A binder for this site had to solve a mixed chemical problem: the surface was crowded with charged side chains, many of them arginines, yet its loops also exposed nonpolar and aromatic groups. The target was an endonuclease/exonuclease/phosphatase domain-containing protein from a Syntrophomonadaceae bacterium, and the starting design was a 79-residue minibinder that laid two helices across it.

Target sequence: MPVIKVCSYNIRRAIGIDGKKDLKNIHQVLVEINPDVIALQEVEMVPGVVGISRQAHSLAGLLNMNYVYAPVHRLKFGSVGNAVLSRYPILQDIKHLLPDSRDERVCLQVDINVSGVGLSVFNVHLCLNQVSRYRHLKYLLLPIIQESVFPVILAGDFNATPSMREIRMLNTYLHDSFQHNSGLYGNTYPADAPRVRIDYIYTDDKTRCFDFAIFKSRASDHLPICASITIPNSLG

Starting binder: SEADREAERLDAEARREIRRLERELKVVERQLKRVKAELQPGDKDLELKALQYERLMADKEVLMREYEEAMEVRRRARQ

Nothing was measured in a laboratory; all structures were predicted, and each effect was judged from the computed interface. Each round changed the parent, meaning the best design up to that point, and was compared with it.

## Round 1: Leu56Ser

Binder Leu56, on helix 2, only grazed target Leu128. Replacing it with serine was expected to reduce affinity. Ser56 made no steady contact, and binder Arg34 stopped packing against target Asn129. The leucine may have supplied useful nonpolar bulk or helped to stabilize its helix.

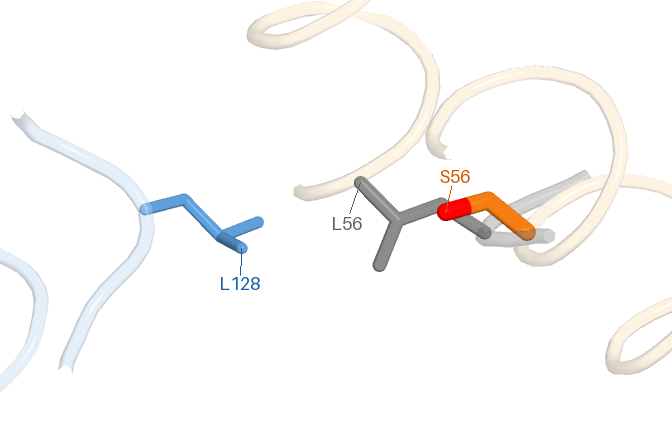
Leu56Ser beside target Leu128, with the old side chain gray, the new one orange and the target blue. Each close-up shows one of several predicted models, with close polar atoms joined by dashes; some don't hold up in repeat predictions, and the text doesn't count them.

## Round 2: Glu17Arg/Asp59Asn

Binder Glu17, on helix 1, rested against target Val49, while Asp59, on helix 2, formed a salt bridge with target Arg12. The predicted effect of changing both was neutral, and the parent stayed. Arg17 lost the contact, but Asn59 hydrogen-bonded to Arg12, suggesting that an uncharged polar partner could serve there.

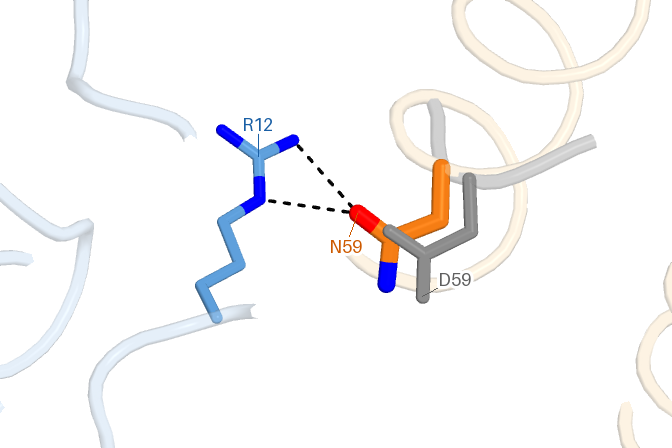
Asp59Asn beside target Arg12.

## Round 3: Glu47Asp/Asp59Glu

On helix 2, Glu47 was shortened and Asp59 lengthened; they had paired with target Arg195 and Arg12, respectively. The predicted effect was strongly negative. Asp47 merely brushed target Arg195 and Val196, Glu59 had no steady partner, and the binder shifted, drawing its Arg16 and Arg19 off target Phe77. Charge was conserved, so geometry was probably responsible, though neither change could be singled out.

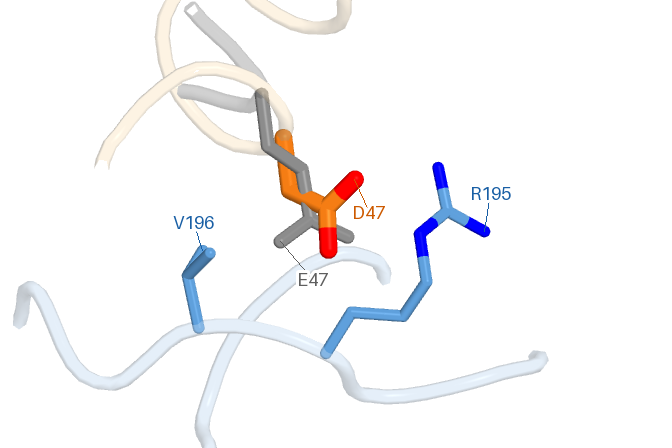
Glu47Asp with target Arg195 and Val196.

## Round 4: Leu51Ile

Leu51, on the binder's second helix, nestled against target Tyr189, Pro190 and Val196. Its isomer isoleucine was expected to reduce affinity greatly. The binder could not be placed reliably, so no new contacts could be read. Isoleucine branches at the beta carbon, next to the backbone, and that shape may have fitted poorly.

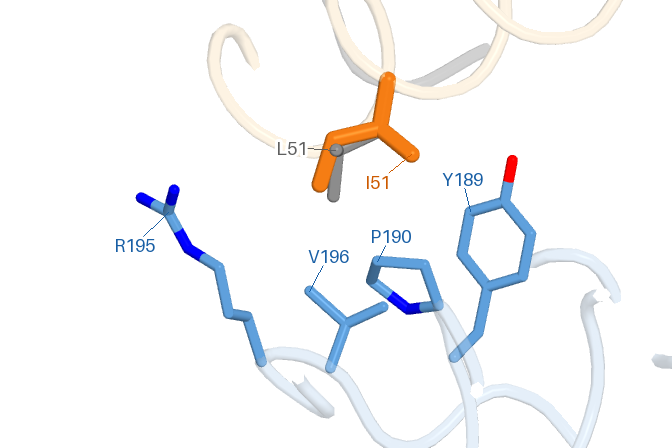
Leu51Ile among target Tyr189, Pro190, Arg195 and Val196.

## Round 5: Glu66Asp

Farther along helix 2, Glu66 formed salt bridges with target Arg13 and Lys21. Shortening it to aspartate had a negative predicted effect. Asp66 held no steady contact, presumably because its carboxylate, one methylene closer to the backbone, fell short.

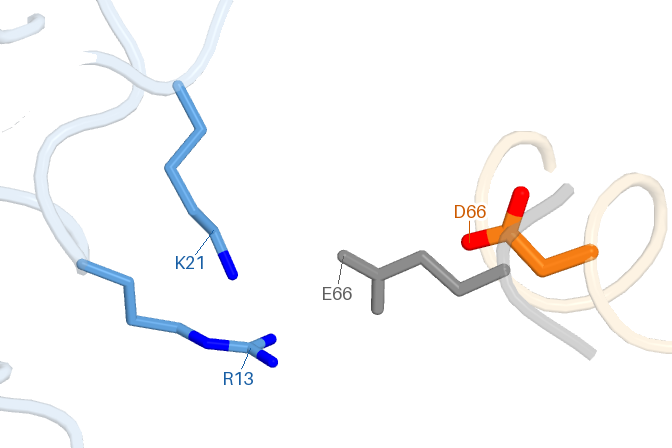
Glu66Asp with target Arg13 and Lys21.

## Round 6: Leu48Met/Leu51Ile

Binder Leu48 lay against target Met164, one helical turn from Leu51 and its contacts around target Tyr189. Together the changes were expected to reduce affinity sharply. Met48 kept Met164 and added target Ile198, whereas Ile51 touched target Tyr189 and Val196 but lost Pro190. Given round 4, isoleucine was the likelier cause.

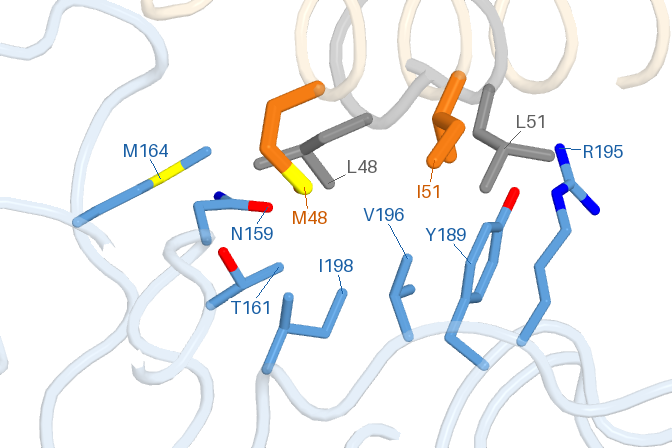
Leu48Met/Leu51Ile among target residues including Met164, Tyr189, Val196 and Ile198.

## Round 7: Arg34Tyr/Leu56Phe

Arg34, on helix 1, paired with target Asp100 and leaned on Arg102 and Asn129; binder Leu56 skimmed target Leu128. With aromatic rings at both positions, the predicted effect was negative. Both rings met Leu128, and Tyr34 touched Arg102 and hydrogen-bonded to Asn129. However, the Asp100 bridge disappeared and binder Gln52 left Leu128, losses that may have outweighed the added packing.

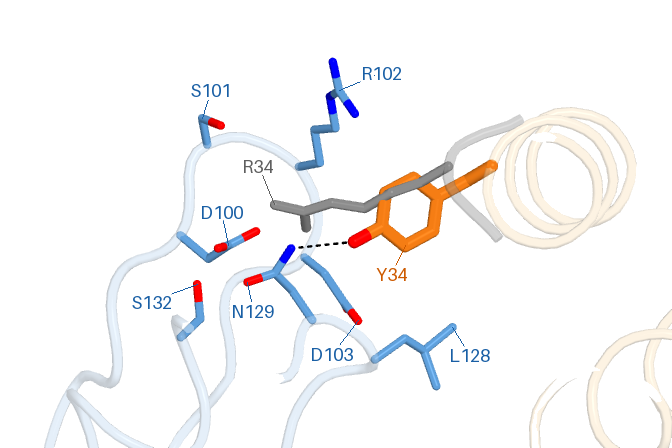
Arg34Tyr among target residues including Asp100, Arg102, Leu128 and Asn129.

## Round 8: Glu66Arg

This change reversed the charge of binder Glu66, the partner of target Arg13 and Lys21. It was expected to reduce affinity. Arg66 sat near Arg13, probably turning attraction into repulsion, and new helix 1 contacts with target His73 and Lys76 did not compensate.

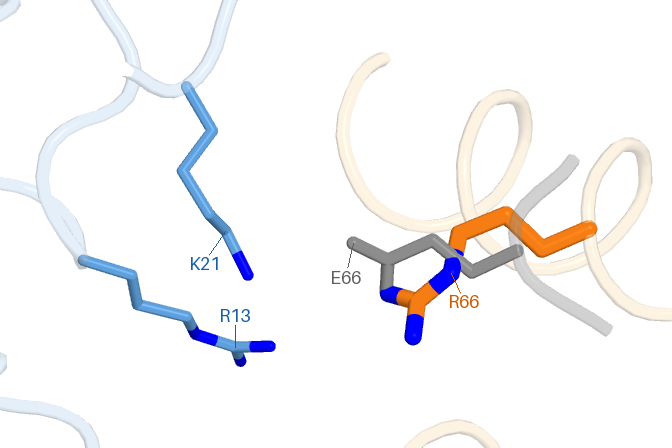
Glu66Arg with target Arg13 and Lys21.

## Round 9: Glu47Asp/Arg65Phe

On helix 2, Glu47 paired with target Arg195, and Arg65 lightly touched target Gly19. The predicted effect of replacing them was negative. Neither Asp47 nor Phe65 engaged the target steadily. A shortened acid or an unpartnered ring could each have contributed, and the round did not separate them.

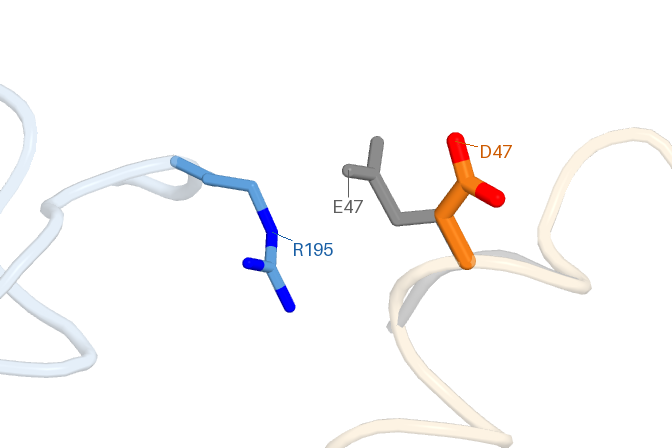
Glu47Asp beside target Arg195.

## Round 10: Arg30Tyr/Glu38Asn

On helix 1, Arg30 grazed target Arg102, and Glu38 hydrogen-bonded to target Asn129. This pair of changes was expected to reduce affinity. Tyr30 settled against Arg102, but the shorter Asn38 lost the hydrogen bond, which perhaps mattered more than the new ring contact.

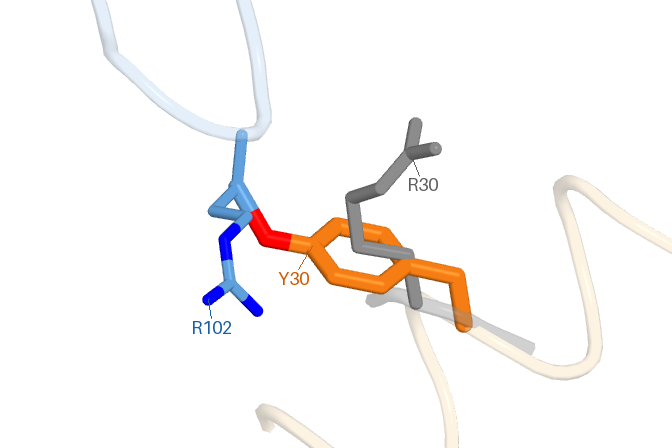
Arg30Tyr beside target Arg102.

## Round 11: Glu66Asn

Binder Glu66, still bridging to target Arg13 and Lys21, became a shorter, neutral amide. The predicted effect was strongly negative. Asn66 found no steady partner. Taken with aspartate and arginine, this suggested that the position needed both reach and negative charge, although the contacts did not explain why asparagine fared worse than charge reversal.

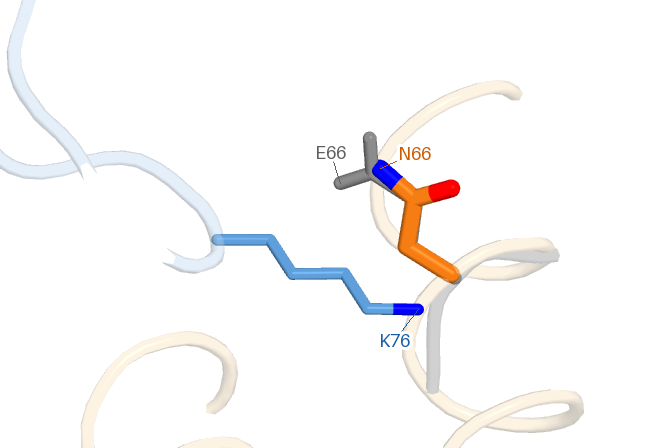
Glu66Asn with target Lys76, the old binder superimposed on the new pose.

## Round 12: Arg23Phe

Arg23, on helix 1, lay against target Leu75. Phenylalanine was expected to enhance affinity, and this design became the parent. Phe23 contacted target Leu75 and Lys76, its ring plausibly suiting the leucine better than a charged group had. Meanwhile, target Arg195 switched its salt bridge from binder Glu47 to Glu54, so the original pairing appeared dispensable.

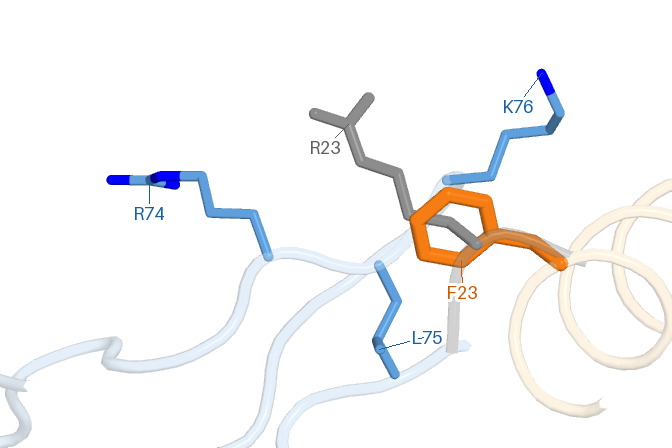
Arg23Phe with target Arg74, Leu75 and Lys76.

## Round 13: Asp59Leu/Ala70His

On helix 2 of the new parent, Asp59 paired with target Arg12, while Ala70 had no steady contact. Changing both was expected to reduce affinity greatly. Leu59 only brushed target Arg12 and Ile15, His70 gained no partner, and helix 1 lost some packing. Depriving Arg12 of a polar partner was a likely cause, consistent with rounds 2 and 3, but position 59 was never changed alone.

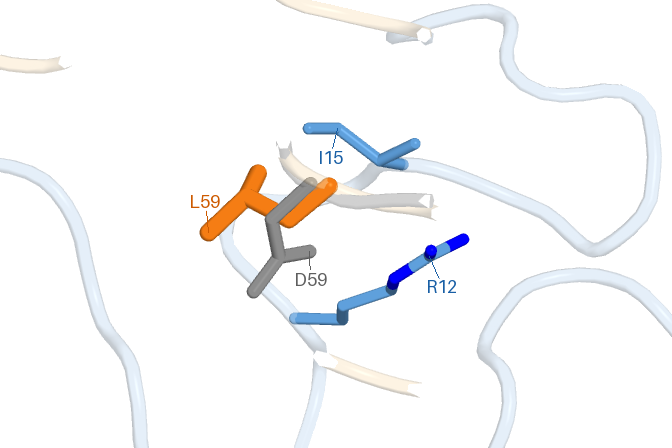
Asp59Leu with target Arg12 and Ile15.

## Round 14: Arg16Met/Arg20Phe

On helix 1, Arg16 touched target Phe77. Binder Arg20 lay against target Val46, Leu75 and Phe77, close to the like charge of Arg13. The predicted effect was positive, and both changes joined Phe23 in the parent.

Met16 contacted target Pro47 and Phe77, while Phe20 spread across Val46, Phe77, Gly78, Ser79 and Val80. Binder Phe23 traded target Lys76 for His73 and Phe77. Better burial of nonpolar surface and relief of repulsion probably both helped, though the credit belonged to the pair.

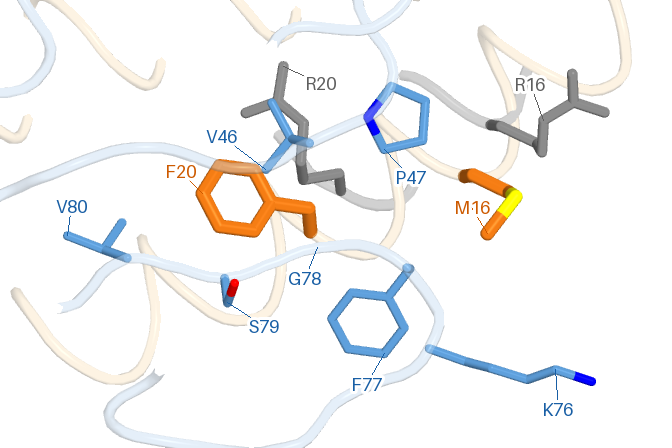
Arg16Met/Arg20Phe with target Val46, Pro47 and the stretch from Lys76 to Val80.

## Round 15: Phe23Arg

Binder Phe23, now against target His73, Leu75 and Phe77, was returned to arginine. Predicted affinity was essentially unchanged, and the parent kept phenylalanine. Arg23 lost His73 but retained Leu75 and Phe77. The ring's earlier advantage thus seemed to depend on context: with Met16 and Phe20 nearby, arginine's aliphatic stem may have sufficed.

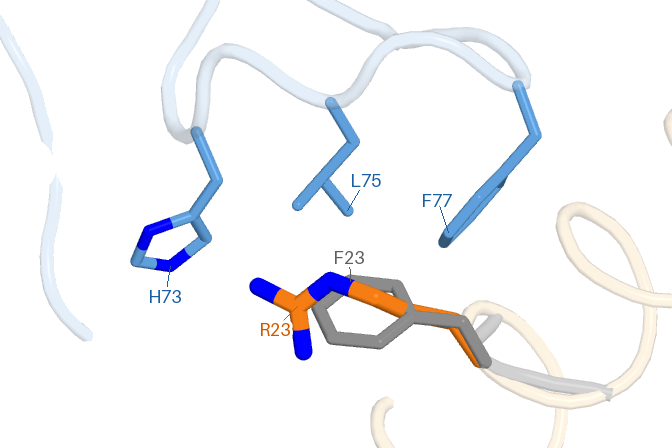
Phe23Arg with target His73, Leu75 and Phe77.

## Round 16: Phe23Leu/Leu51Val

Smaller side chains replaced binder Phe23, which covered target His73, Leu75 and Phe77, and binder Leu51, which met target Tyr189, Pro190, Arg195 and Val196. A large negative effect was predicted. Leu23 lost His73, and Val51 lost Pro190 and Arg195. Since losing His73 had been tolerated in round 15, suspicion fell on the short, beta-branched valine, although it was not tested alone.

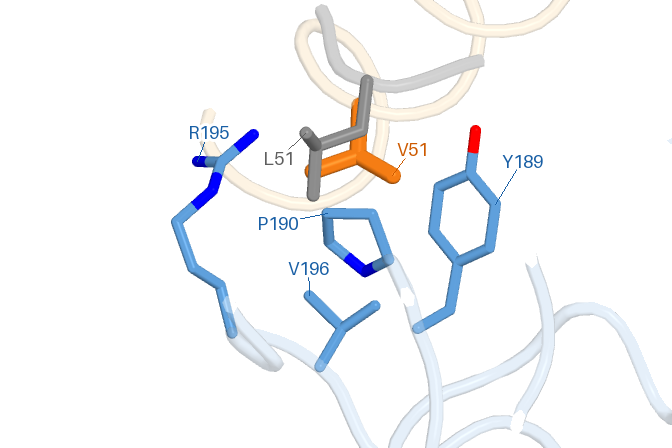
Leu51Val among target Tyr189, Pro190, Arg195 and Val196.

## Round 17: Leu51Met

Methionine replaced binder Leu51 against target Tyr189, Pro190, Arg195 and Val196. The predicted effect was negligible, and leucine stayed. Met51 preserved all these contacts. Flexible and unbranched, it could apparently fill the space in a way that isoleucine and valine could not.

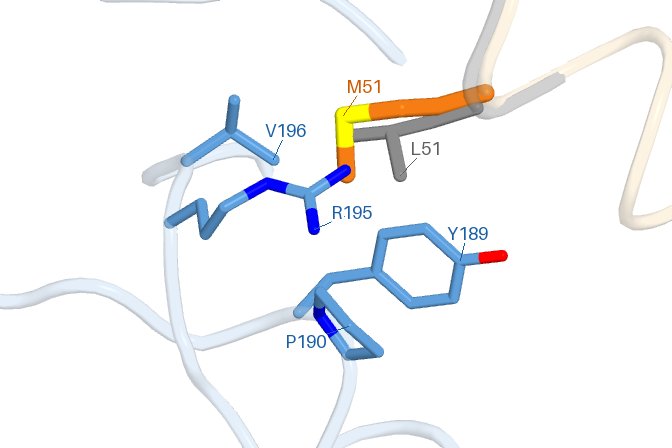
Leu51Met among target Tyr189, Pro190, Arg195 and Val196.

## The resulting design

The best design was that of round 14, carrying Arg16Met/Arg20Phe/Arg23Phe. Its interface was modelled with confidence, and the changes together were expected to enhance affinity greatly over the start.

Final binder: SEADREAERLDAEARMEIRFLEFELKVVERQLKRVKAELQPGDKDLELKALQYERLMADKEVLMREYEEAMEVRRRARQ

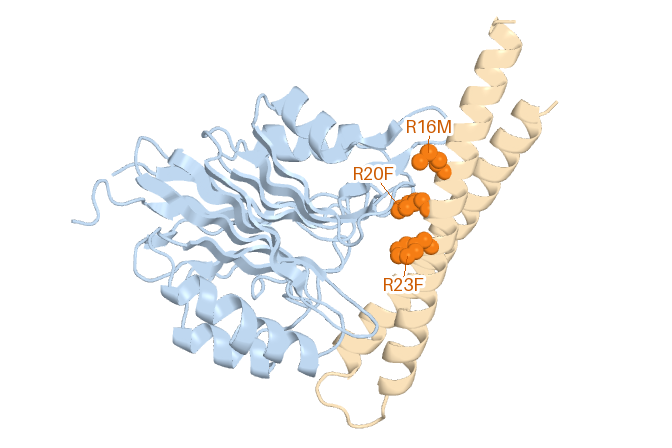
The final complex, with the target pale blue, the binder pale orange and the side chains that differ from the start as orange spheres.

## What the target wanted

On helix 1, the predictions favored large nonpolar side chains over the target patch around Val46, Pro47, Leu75 and Phe77. Binder Met16 and Phe20 served well together, and once they were present, position 23 accepted phenylalanine or arginine. Binder Arg34 and Glu38, facing target Asp100 and Asn129, seemed worth keeping, although that evidence came from paired changes.

On helix 2, the predictions favored precise shape and reach: leucine or methionine at 51 against target Tyr189 and Pro190, leucine at 56 beside target Leu128, probably aspartate or asparagine at 59 for target Arg12, and glutamate at 66 for target Arg13 and Lys21. They argued against beta-branching at 51, serine at 56, removing or reversing the charge at 66, and treating aspartate and glutamate as interchangeable.